Interviewer: Which surface does this minibinder cover on its target, an MPN domain-containing protein from Gammaproteobacteria?

Designer: It covers two helices and neighbouring loops, where exposed leucines lie among charged and polar side chains. Structures and gains or losses in binding are all computed here, with no measurement to confirm them.

Interviewer: The target sequence is: MAKKHSTETKALKLPYFVTDTAGKYRARRALTEEQIIKAASVLLNKAVFRESAITSPDITRAYLKARLRGLEHEVFVCLYLDNQNRAIECEELFRGTIDGAAVYPREVAKRCLQLNAAAVIFAHNHPSGIREPSLADKAITNQLKASLSLLDIRTLDHFIIGDGEPLSFAERGLI

The starting binder is: MRRRVSLSASSEDQEIIEEYLRWAIANTDDPRRRREIEAILRLVDRDGDLEAARRAIRRFLRAR

How do they meet?

Designer: On the binder's first helix, D13, I16 and I17 gather around target L150. Binder Y20 lies against target R106, A109 and L151 and hydrogen-bonds to S147. The second helix contributes R33, while the third runs from target L150 towards N83. Each trial edits the best design so far, called the parent.

Interviewer: What does L7A/R62A do?

Designer: It is predicted to improve binding. Binder position 7, in a loop, has no lasting target contact with either side chain. Position 62, on the third helix, touches target N83 as arginine or alanine. These contacts don't explain the gain, and neither edit can be credited alone. Both carry forward.

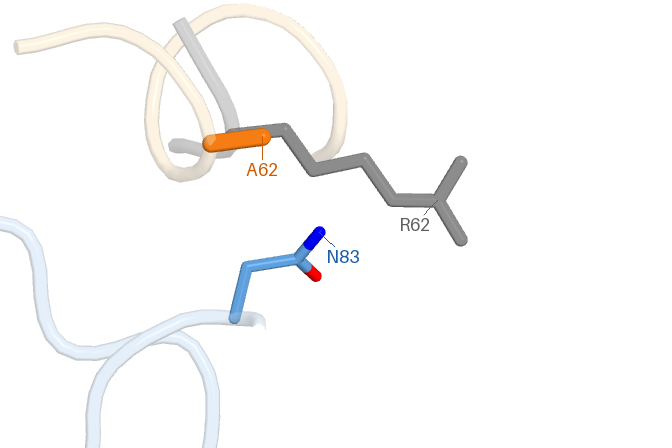
R62A beside target N83, with the old side chain gray, the new one orange and target residues blue. These views use one predicted model apiece and draw its polar contacts as dashes; some don't hold up in repeat predictions, and the text doesn't count them.

Interviewer: And I37W, on the second helix?

Designer: It comes out ahead in the prediction and joins the parent. Isoleucine makes no stable target contact, whereas tryptophan reaches target L113. Covering that leucine with a broad ring probably outweighs the packing lost between binder I17 and target L150, and binder L61 and target A118.

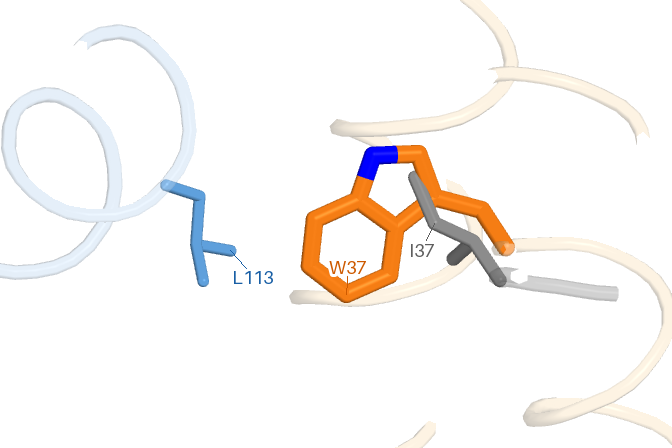
I37W with target L113.

Interviewer: What about I57L, on the third helix?

Designer: It is expected to be a much weaker binder, so isoleucine stays. Either side chain rests on target L151, and binder I17 even regains target L150. The contacts offer no clear cause, though leucine branches farther from the backbone and may fit differently.

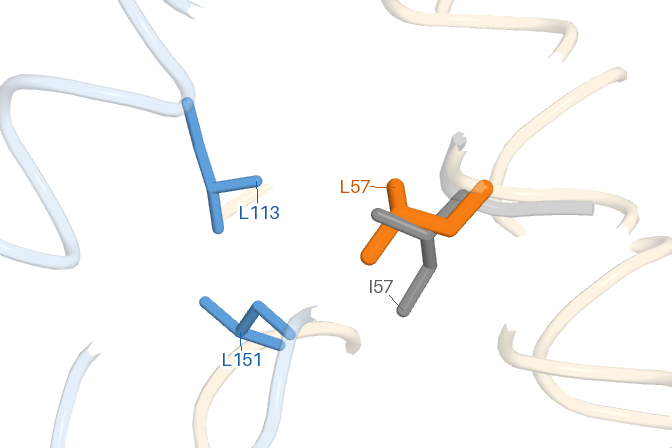
I57L with target L113 and L151.

Interviewer: How does I16E fare?

Designer: It falls far behind in the prediction. Binder I16 lies against target L150, but with glutamate no reliable bound arrangement emerges. Burying a charge against leucine is probably costly.

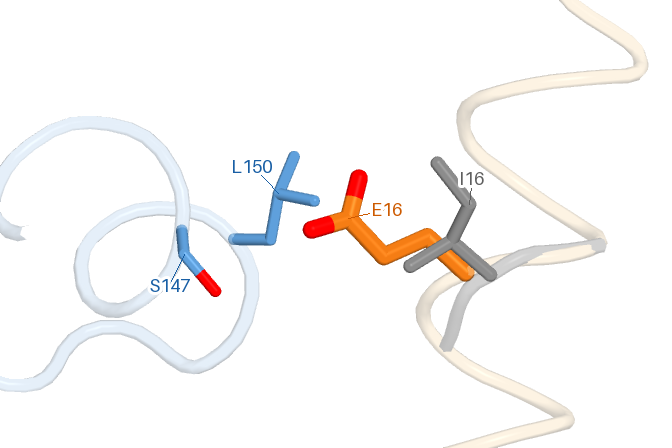
I16E overlaid on the parent's pose, with target S147 and L150.

Interviewer: What happens with W23Q, on the first helix?

Designer: It is predicted to impair binding severely. Tryptophan leans on target K110 and Q114, whose carbon stems can support a flat ring. Glutamine offers far less nonpolar surface, which may be why the binder's placement becomes uncertain.

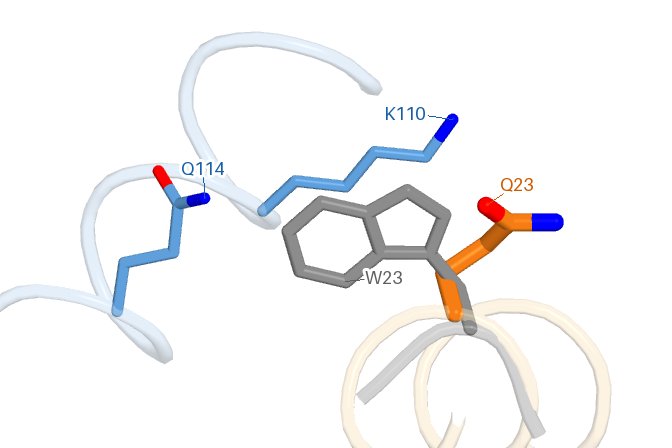
W23Q overlaid on the parent's pose, with target K110 and Q114.

Interviewer: And W23Y?

Designer: That is predicted to be very harmful too, again leaving no dependable pose. An aromatic ring alone seems insufficient. Together, the two variants suggest that target K110 and Q114 suit tryptophan's size and shape.

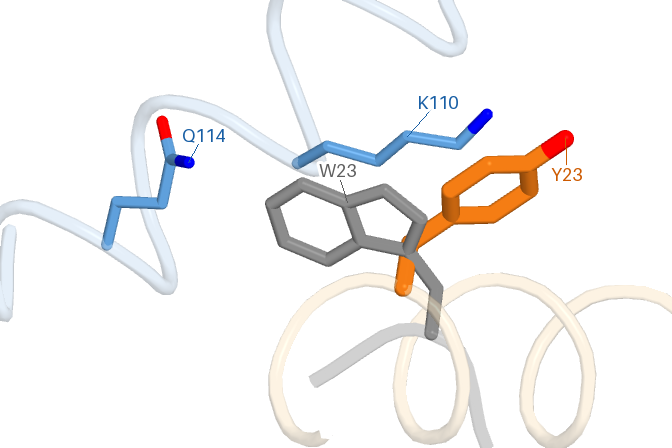
W23Y with target K110 and Q114.

Interviewer: What does E19V do on that helix?

Designer: It comes out far behind in the prediction. Binder E19 forms a salt bridge with target R106. Valine touches R106, A109 and K110, but with the binder docked differently. The negative charge may help orient the helix against this basic patch.

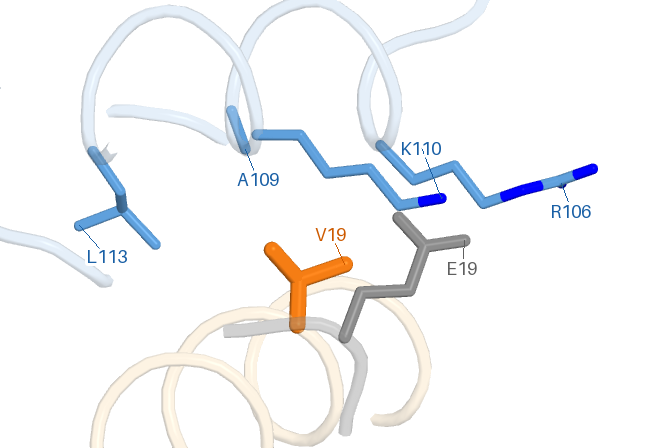
E19V with the old binder overlaid on the new pose, showing target R106, A109, K110 and L113.

Interviewer: How about I17W?

Designer: The expected result is a much weaker binder. The parent's I17 only grazes target L150, and tryptophan leaves the docking unresolved. There may be too little room for so large a ring.

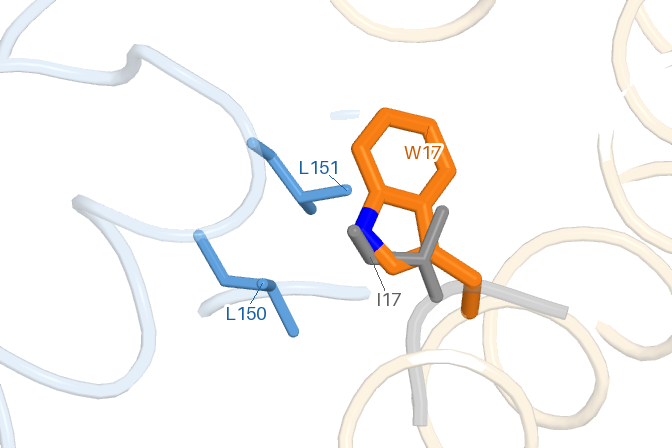
I17W with target L150 and L151.

Interviewer: And I17V?

Designer: This edit is predicted to be helpful and carries forward. Although one carbon smaller, valine settles against target L150, which isoleucine only brushes. Alongside the tryptophan result, that suggests a compact side chain lets the helix seat better.

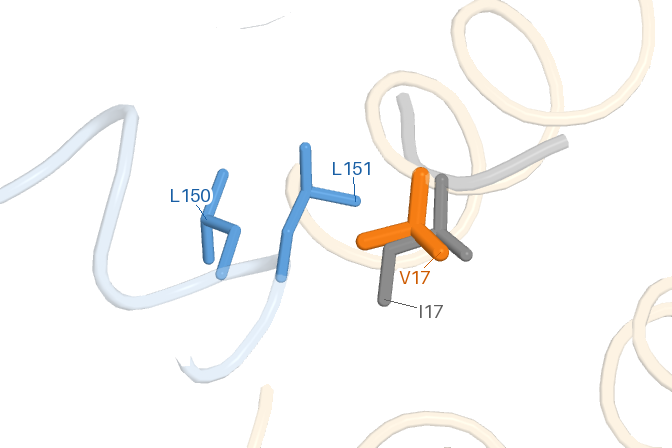
I17V with target L150 and L151.

Interviewer: What does D13E/I57L do to this parent?

Designer: It is predicted to impair binding greatly. Binder position 13 still touches target L150, and 57 still touches L151, but binder L61 loses target L113. The paired edits leave glutamate's own effect unclear.

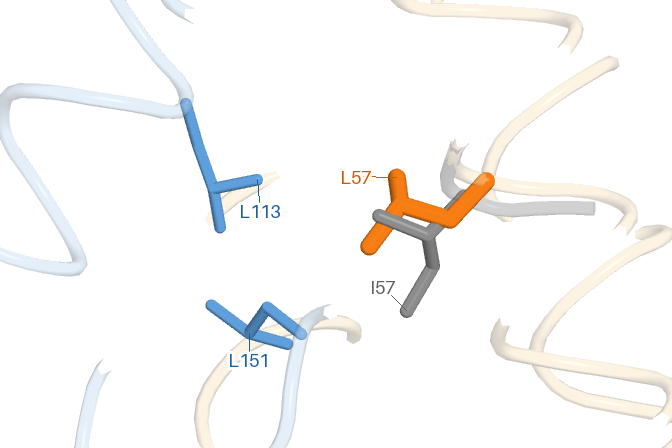
I57L with target L113 and L151.

Interviewer: And I57L alone, now that V17 is present?

Designer: Again it lands far behind in the prediction, so D13E isn't needed for a large loss. Leucine reaches target L113 as well as L151. Binder V17 gains target L151, binder R64 gains target N116, and binder R58 no longer sits close to the like-charged target R154. However, binder L61 loses target L113 and I153. Leucine may gain its contact at this neighbour's expense.

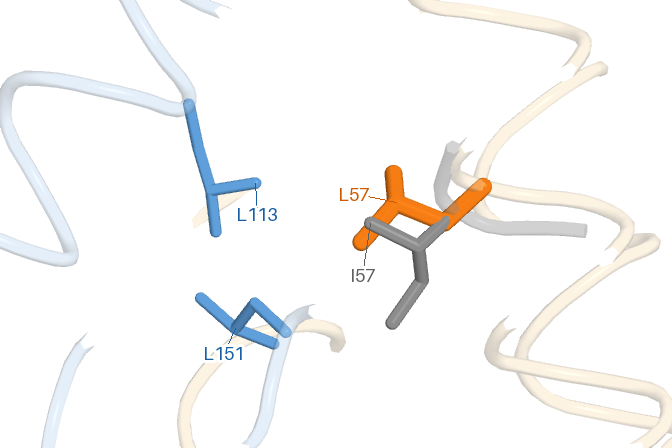
I57L with target L113 and L151.

Interviewer: What about E19R/I57L?

Designer: The pair is predicted to be very harmful. In this parent, binder E19 only skims target R106, while I57 rests on target L151. The variant has no trustworthy pose, and this trial cannot divide the blame.

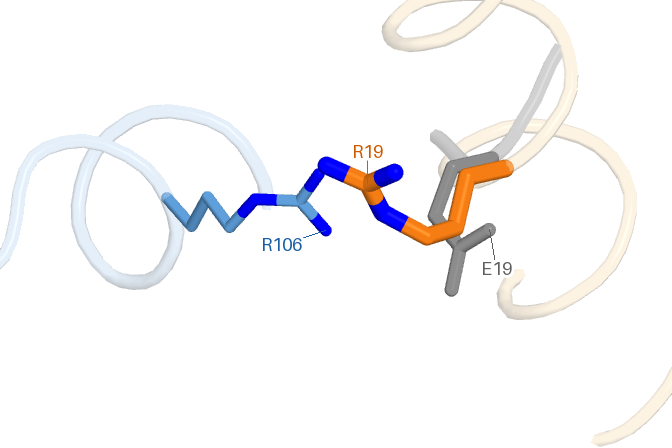
E19R overlaid on the parent's pose, with target R106.

Interviewer: And E19R by itself?

Designer: It too is expected to be a far weaker binder, with no settled placement. Arginine would put positive charge near target R106. Like valine, it removes the acid, suggesting that glutamate's charge matters even when direct contact is slight.

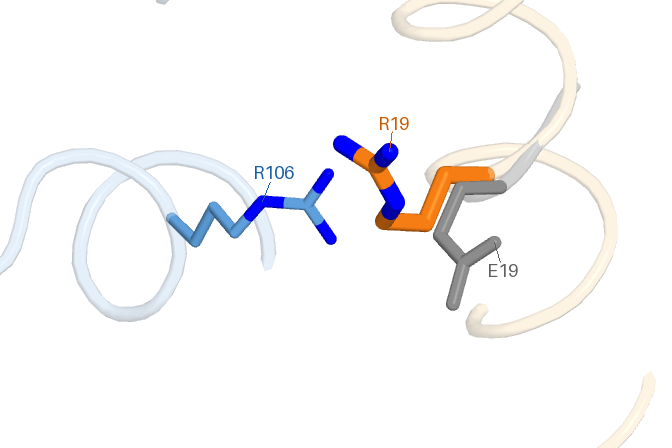
E19R overlaid on the parent's pose, with target R106.

Interviewer: How does A24E turn out?

Designer: It is predicted to impair binding sharply. Binder A24, on the first helix, lightly touches target L113, and glutamate yields no convincing complex. A longer, charged side chain probably crowds this nonpolar spot.

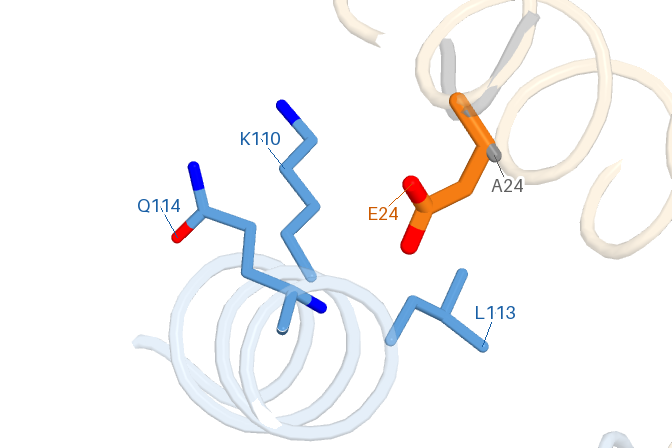
A24E overlaid on the parent's pose, with target K110, L113 and Q114.

Interviewer: What about L61Q, on the third helix?

Designer: It comes out far behind in the prediction. Leucine contacts target L113, N116 and I153. Glutamine keeps N116, adds A118 and hydrogen-bonds to the A117 backbone, but gives up L113 and I153. Binder V17 gains target L151, and binder R33 swaps its hydrogen bond to target N116 for one to the Q114 backbone. The new bonds apparently cannot repay the lost hydrophobic packing.

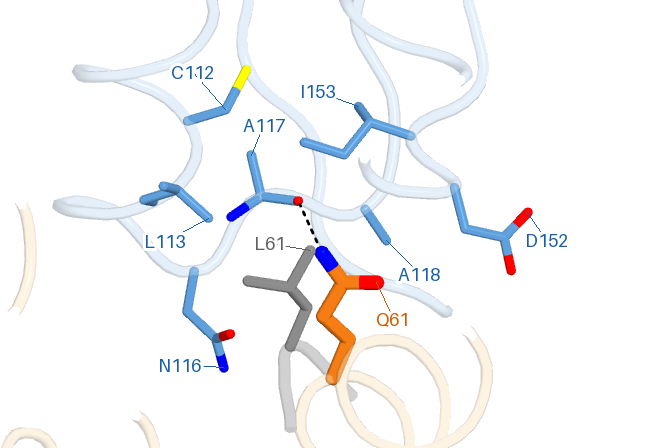
L61Q with target L113, N116, A117, A118 and I153.

Interviewer: What does I57V do?

Designer: It is predicted to be harmful, though less so than leucine. Valine still meets target L151, but binder L61 loses target L113, and binder R33 loses its hydrogen bond to that residue's backbone. Binder R64 gains target N116 and is no longer close to target R86. Valine keeps isoleucine's branching but may be too short to support the surrounding packing.

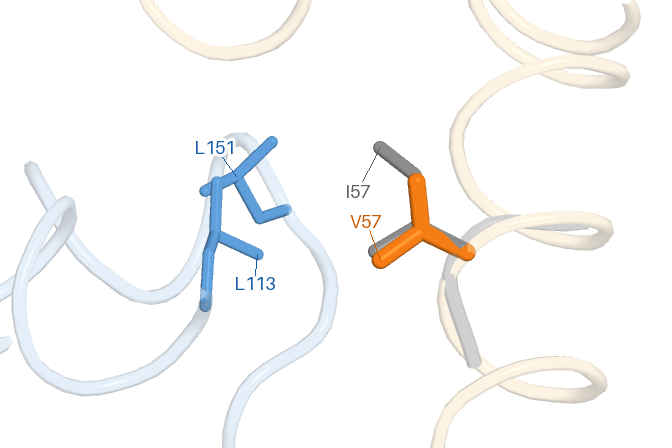
I57V with target L113 and L151.

Interviewer: And I57L/F60N?

Designer: It is expected to be a weaker binder than the parent. Leucine stays on target L151, while binder L61 again loses target L113. Binder F60, on the third helix, only brushes target N116, and asparagine has no persistent contact. The loss is smaller than with I57L alone, so F60N may soften it, although the contacts don't show how.

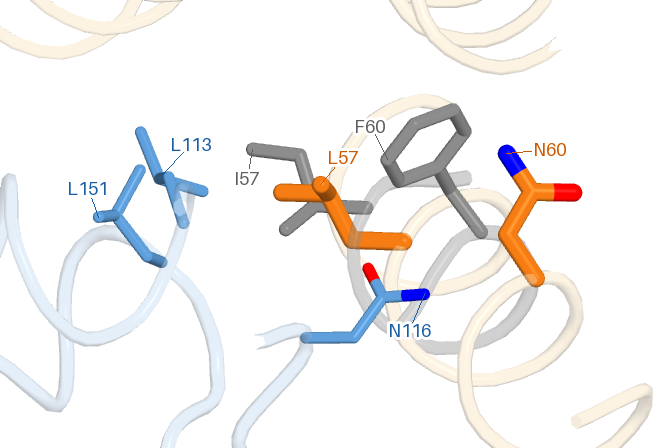
I57L/F60N with target L113, N116 and L151.

Interviewer: Which design is best overall?

Designer: The one carrying L7A/I17V/I37W/R62A, which comes out far ahead of the start in the prediction and has a confidently modelled interface.

Its sequence is: MRRRVSASASSEDQEIVEEYLRWAIANTDDPRRRREWEAILRLVDRDGDLEAARRAIRRFLAAR

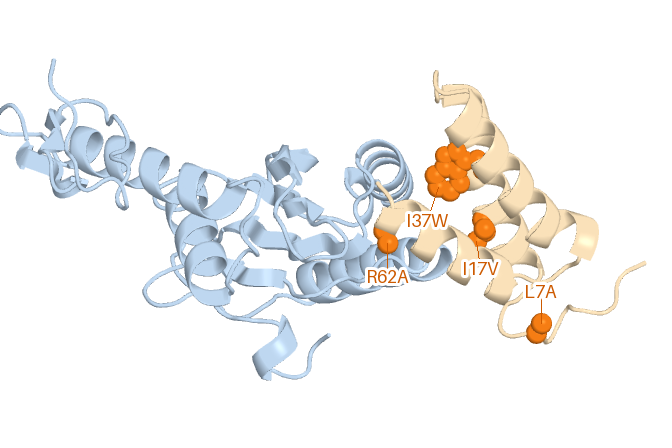
The final complex, with the target pale blue, the binder pale orange and side chains that differ from the start as orange spheres.

Interviewer: What does this target want from a binder?

Designer: The predictions favor closely fitted nonpolar side chains over its leucines: binder I16 and a compact V17 on target L150, I57 on L151, W37 on L113, and L61 bridging L113 and I153. They also favor tryptophan at binder position 23 against target K110 and Q114, a small residue at 24, and an acid at 19 near target R106.

Binder Y20, R33 and R54 supply hydrogen bonds, and R58 forms a salt bridge with target D152, though no trial tests those positions.

The predictions argue against charge at binder positions 16 and 24, bulk at 17, a smaller side chain at 23, losing the acid at 19, and a polar replacement at 61. At 57, they favor isoleucine over even its closest relatives, leucine and valine.